# Mutating an antibody Fv against an RPAP2 homolog

The target is the RNA polymerase II subunit B1 CTD phosphatase RPAP2 homolog from the fly group Cyclorrhapha; the sequence used may represent a single domain. Its binding site spans helices and adjoining loops, where charged side chains lie among nonpolar ones.

Target sequence: MTTEKGEQLRQQLIAAVVKKRAAIARAHEIVIRLMEPGIPEPEFLSLLWGIDPSNYSDIVDERDINKLCGYPLCSNILENVPKQKYSISASKNKVYDLTERKKFCCGYCFKASEYIKAQVPVSPLWLRDREVRPKFQLLPRDTT

Starting Fv: VH: EVTLKESGPALVKPTQTLTLTCTFSGFSLSSNGMGAGWIRQPPGKALEWLANILWRDRKSYNPSLKNRLTISKDTSKNQVVLTMTNMDPVDTATYYCARLEGYAFAVWGQGTMVTVSS VL: DIQMTQSPSSLSASVGDRVTITCLASEDVLAALAWYQQKPGKAPKLLIYAASILQSGVPSRFSGSGSGTDYTLTISSLQPEDFATYYCQQYLFSPWTFGGGTKVEIK

Binder residues are labelled VH or VL and numbered sequentially along each chain, rather than by an antibody scheme. Every structure and binding effect described here is computed, not measured.

## 1. VL Y49→R

The first candidate, with the framework mutation VL Y49→R, ranks lower than the starting Fv. The tyrosine rests against target P40, whereas the arginine variant cannot be placed reliably on the target. Aromatic rings pack well against proline, and a flexible, charged side chain is probably a poor substitute. The starting Fv remains the running best.

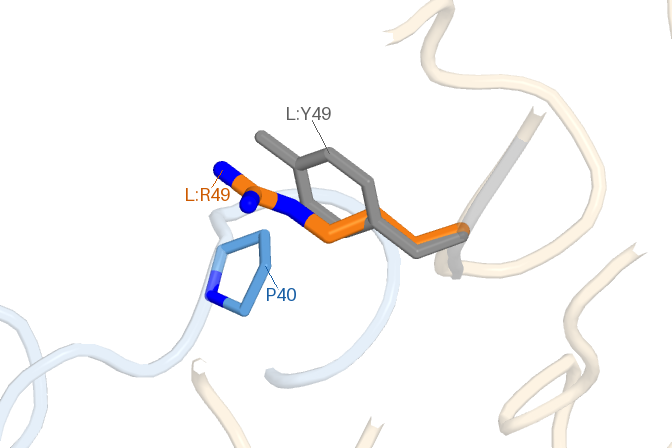
VL Y49→R beside target P40, overlaid on the earlier pose, with the old side chain gray, the new one orange and the target residue blue. Here and below, any dashes link polar atoms that lie close in one sampled model; only those that persist from model to model count as bonds in the text.

## 2. VH N32→V

In CDR-H1, VH N32→V is predicted to strengthen binding. Asparagine hydrogen-bonds to the backbone of target S75; valine instead packs against target P37. A small nonpolar group seems to suit this loop surface, even though VH R58 loses contact with target I32 and VL E27 loses its salt bridge to target R26. The mutation is carried forward.

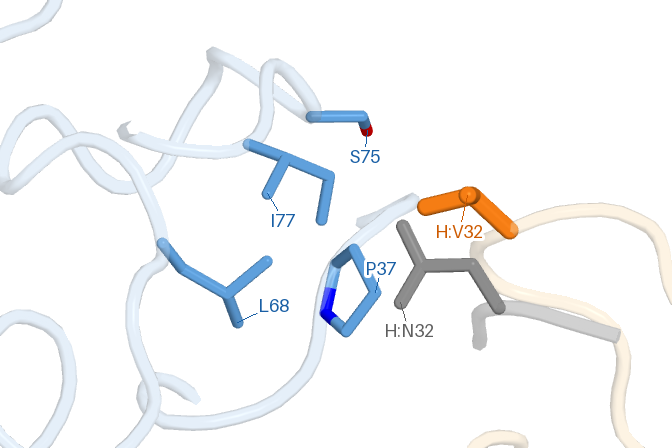
VH N32→V with target P37, L68, S75 and I77.

## 3. VH L54→P and VH A104→R

Combining VH L54→P in CDR-H2 with VH A104→R in CDR-H3 gives a candidate that ranks far lower than the running best. Beforehand, the leucine lies against target E36 and the alanine has no consistent target contact; afterward, no dependable binding arrangement emerges. Proline may distort its loop, or arginine may crowd a space sized for alanine, but the effects cannot be separated. Neither mutation is kept.

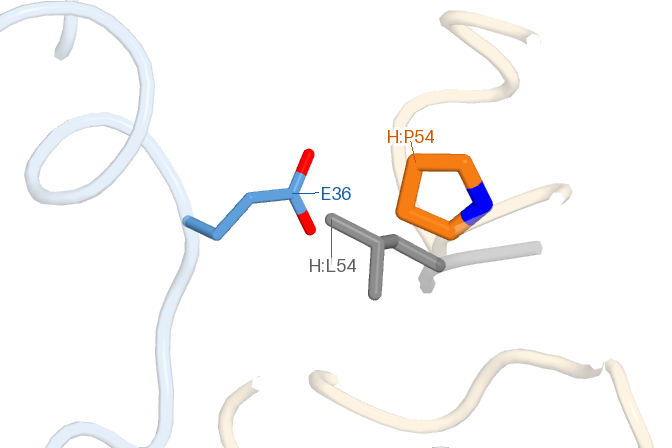
VH L54→P near target E36.

## 4. VH R58→K and VH Y103→F

With VH R58→K in CDR-H2 and VH Y103→F in CDR-H3, the Fv is expected to be a much weaker binder. In the running best, VH R58 forms a salt bridge with target E36, while VH Y103 packs against target R33 and hydrogen-bonds to its backbone. The variant's placement is uncertain. Both mutations look conservative, yet lysine has less reach than arginine and phenylalanine lacks the hydroxyl. Either loss, or both, could be responsible, and the pair is dropped.

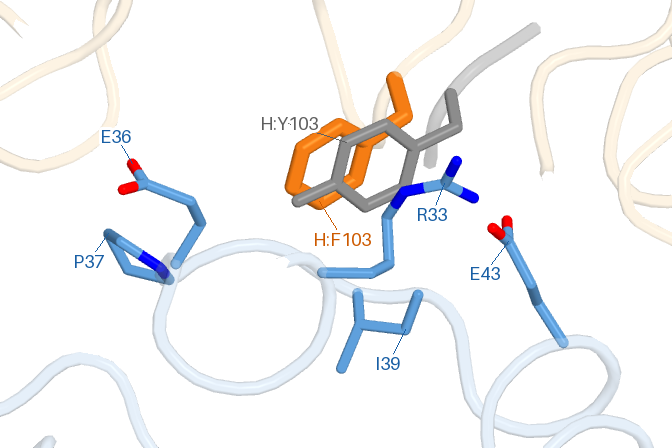
VH Y103→F among target R33, E36, P37, I39 and E43.

## 5. VH Y103→R and VL A32→S

The pairing of VH Y103→R with VL A32→S, in CDR-L1, ranks higher. Arginine gives up the backbone hydrogen bond to target R33 but still packs against that residue, and it adds a salt bridge to target E36. Serine hydrogen-bonds to target E43, where alanine has no lasting contact.

Elsewhere, VL I53 gains contact with target P40, and the VL Y91 backbone loses its hydrogen bond to target R33. Engaging the acidic residues plausibly outweighs repulsion between the neighboring arginines, although neither mutation can be credited alone. Both enter the running best.

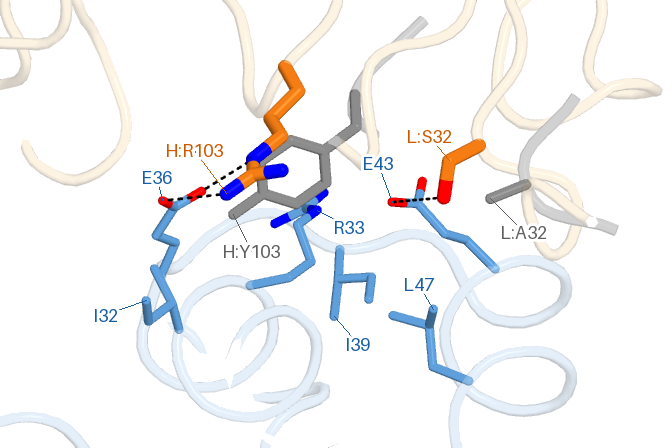
VH Y103→R and VL A32→S with nearby target residues, including R33, E36 and E43.

## 6. VL D28→G

The CDR-L1 mutation VL D28→G is predicted to weaken binding sharply. Aspartate forms salt bridges with target R26 and R133, and its backbone hydrogen-bonds to target R26. With glycine, the modelled complex is too uncertain to interpret. Removing the negative charge probably costs attraction to these arginines, and glycine may also loosen the loop. Aspartate stays.

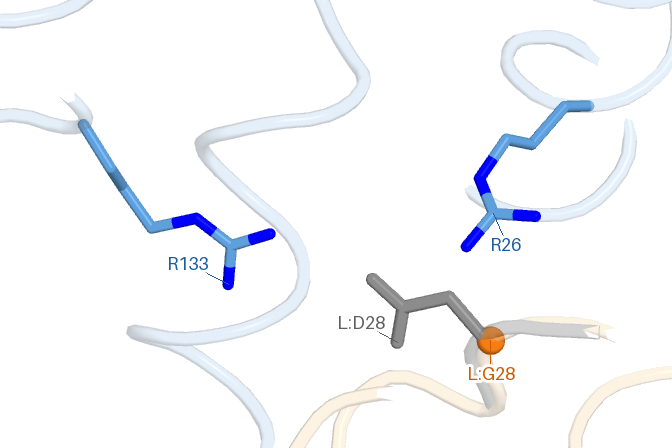
VL D28→G, superimposed on the earlier pose, with target R26 and R133.

## 7. VL L30→Y

Also in CDR-L1, VL L30→Y ranks far higher than the running best. Leucine contacts target R26, I30, S46 and L47. Tyrosine leaves target R26, keeps the others and extends to target W49 and G50, suggesting that its larger ring covers this helical surface more fully.

The surroundings adjust too. VL E27 regains its salt bridge to target R26, VL A50 meets target E43, and VL L92 packs against target R33. Meanwhile, VL D28 loses its backbone hydrogen bond to target R26, and VL I53 parts from target P40. This candidate becomes the running best.

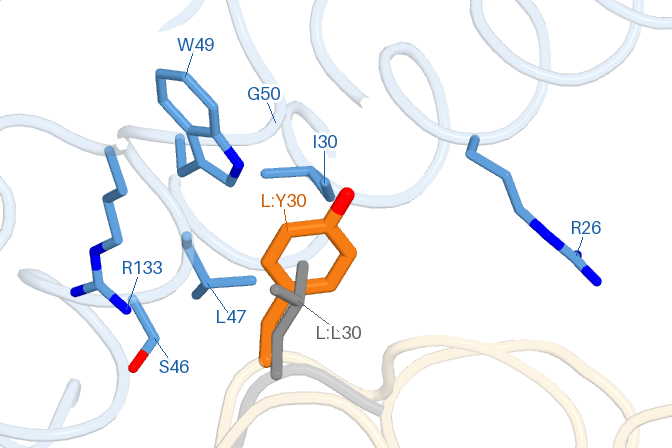
VL L30→Y with target R26, I30, S46, L47, W49, G50 and R133.

## 8. VH W55→F

VH W55→F, in CDR-H2, leaves the ranking essentially unchanged. Both rings contact target P37 and L68, but phenylalanine trades target I77 for E36 and N66. VH V32 loses contact with target P37, and the hydrogen bond from VH R56 moves from the backbone of target N66 to its side chain. A smaller aromatic ring appears adequate, but without a gain, tryptophan is retained.

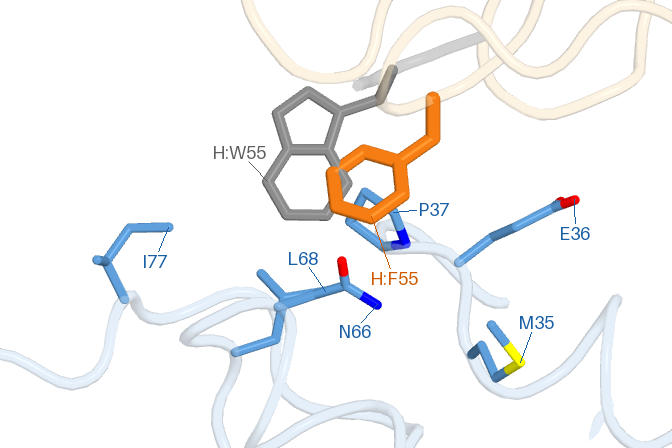
VH W55→F amid target M35, E36, P37, N66, L68 and I77.

## 9. VL E27→Y

A candidate carrying VL E27→Y in CDR-L1 is expected to bind about as well as the running best. Glutamate's salt bridge to target R26 gives way to a hydrogen bond and packing with the same residue. These ways of engaging arginine seem comparable here, and the mutation is not adopted.

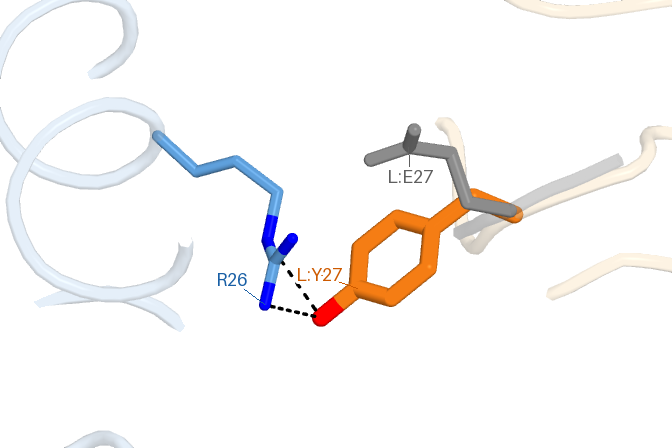
VL E27→Y next to target R26.

## 10. VL F93→R

In CDR-L3, VL F93→R ranks much lower. Phenylalanine lies across target R26, E29 and I30, while arginine keeps only the contact with E29. Although VL Y30 picks up target R26, VL L92 separates from target R33 and L47, and the VL S94 backbone loses its hydrogen bond to target E29. The ring therefore probably helps seat the whole loop against the target. Phenylalanine stays.

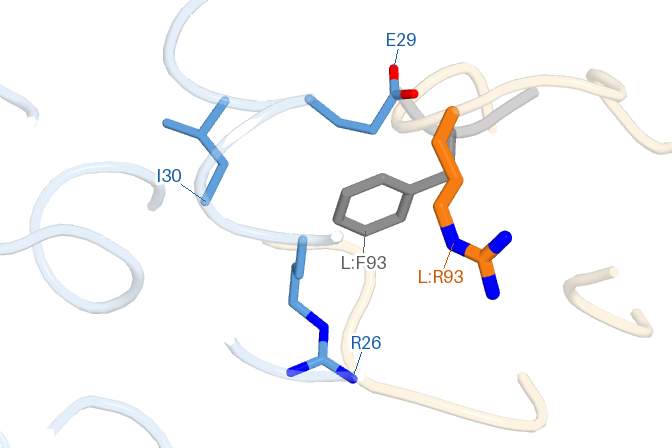
VL F93→R with target R26, E29 and I30.

## 11. VH R58→K

On its own, VH R58→K has little effect on predicted binding. Arginine packs against target I32 and pairs with target E36; lysine merely grazes I32. This tolerance casts suspicion on VH Y103→F in candidate 4, but the backgrounds differ: VH R103 now also pairs with target E36 and may cover the loss. The running best is unchanged.

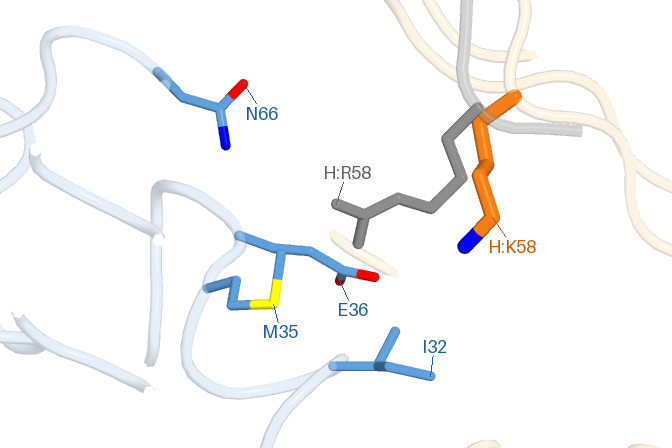
VH R58→K near target I32, M35, E36 and N66.

## 12. VH L54→I and VH R56→K

Together, the CDR-H2 mutations VH L54→I and VH R56→K rank about level with the running best. Isoleucine packs against target E36, which leucine now only brushes. Lysine makes slight contact with target N66, losing arginine's packing and its hydrogen bond to that residue's backbone. The changes may cancel, or each may matter little. Neither is carried forward.

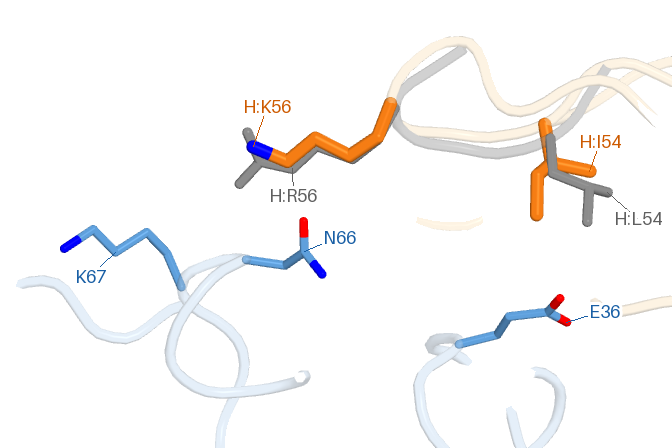
VH L54→I and VH R56→K with target E36, N66 and K67.

## 13. VH V32→Y

VH V32→Y in CDR-H1 is predicted to leave binding much the same. Valine sits against target P37 and I77, whereas tyrosine only skims target L68. New contacts may compensate, as VH W55 reaches target E36 and VH R56 gains a hydrogen bond to target N66. Valine is kept.

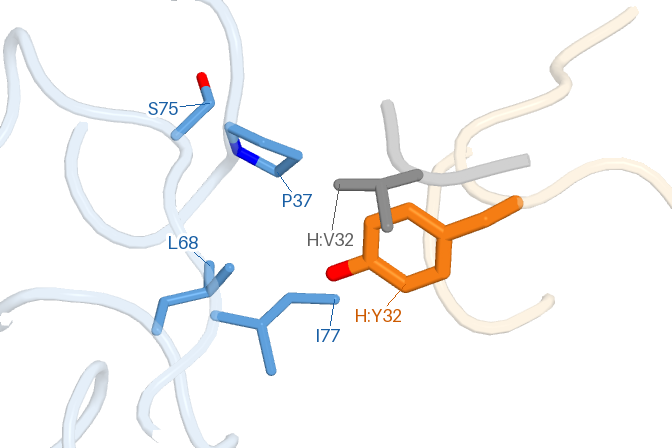
VH V32→Y beside target P37, L68, S75 and I77.

## 14. VH R56→Y

With VH R56→Y in CDR-H2, the ranking hardly moves. Arginine's packing and hydrogen bond at target N66 give way to a glancing contact with target E36, and VH W55 loses target L68. The contacts do not explain why these losses cost so little. The running best stands.

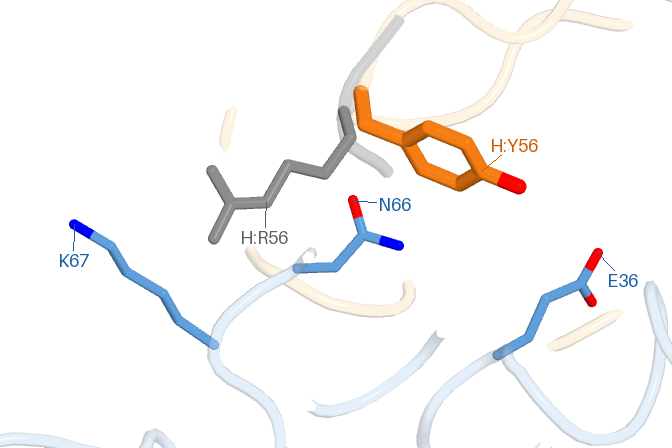
VH R56→Y with target E36, N66 and K67.

## What the target wants from a binder

The best design overall is candidate 7, which carries VH N32→V, VH Y103→R, VL A32→S and VL L30→Y. It ranks far higher than the starting Fv, and its interface is predicted with confidence.

Final Fv: VH: EVTLKESGPALVKPTQTLTLTCTFSGFSLSSVGMGAGWIRQPPGKALEWLANILWRDRKSYNPSLKNRLTISKDTSKNQVVLTMTNMDPVDTATYYCARLEGRAFAVWGQGTMVTVSS VL: DIQMTQSPSSLSASVGDRVTITCLASEDVYASLAWYQQKPGKAPKLLIYAASILQSGVPSRFSGSGSGTDYTLTISSLQPEDFATYYCQQYLFSPWTFGGGTKVEIK

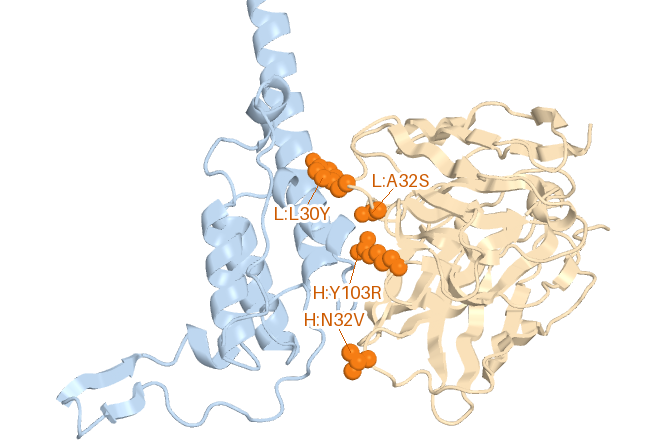
The final complex, with the target pale blue, the binder pale orange and side chains that differ from the start as orange spheres.

On the VL side, the predictions favor aromatic rings: VL Y30 across target I30 and the helix around L47, VL F93 against target R26, E29 and I30, and VL Y49 on target P40. They also favor aspartate over glycine at VL 28, near target R26 and R133, although its salt bridges are not among the final design's main contacts.

On the VH side, they favor valine over asparagine at VH 32, beside target P37, with tyrosine also tolerated. Arginine at VH 103, pairing with target E36, is favored in combination with serine at VL 32. Either tryptophan or phenylalanine serves at VH 55, and in the final background VH 56, VH 58 and VL 27 accept the substitutions tried.

The changes to avoid are arginine in place of the rings at VL 49 or VL 93, glycine at VL 28, VH L54→P together with VH A104→R, and VH R58→K together with VH Y103→F.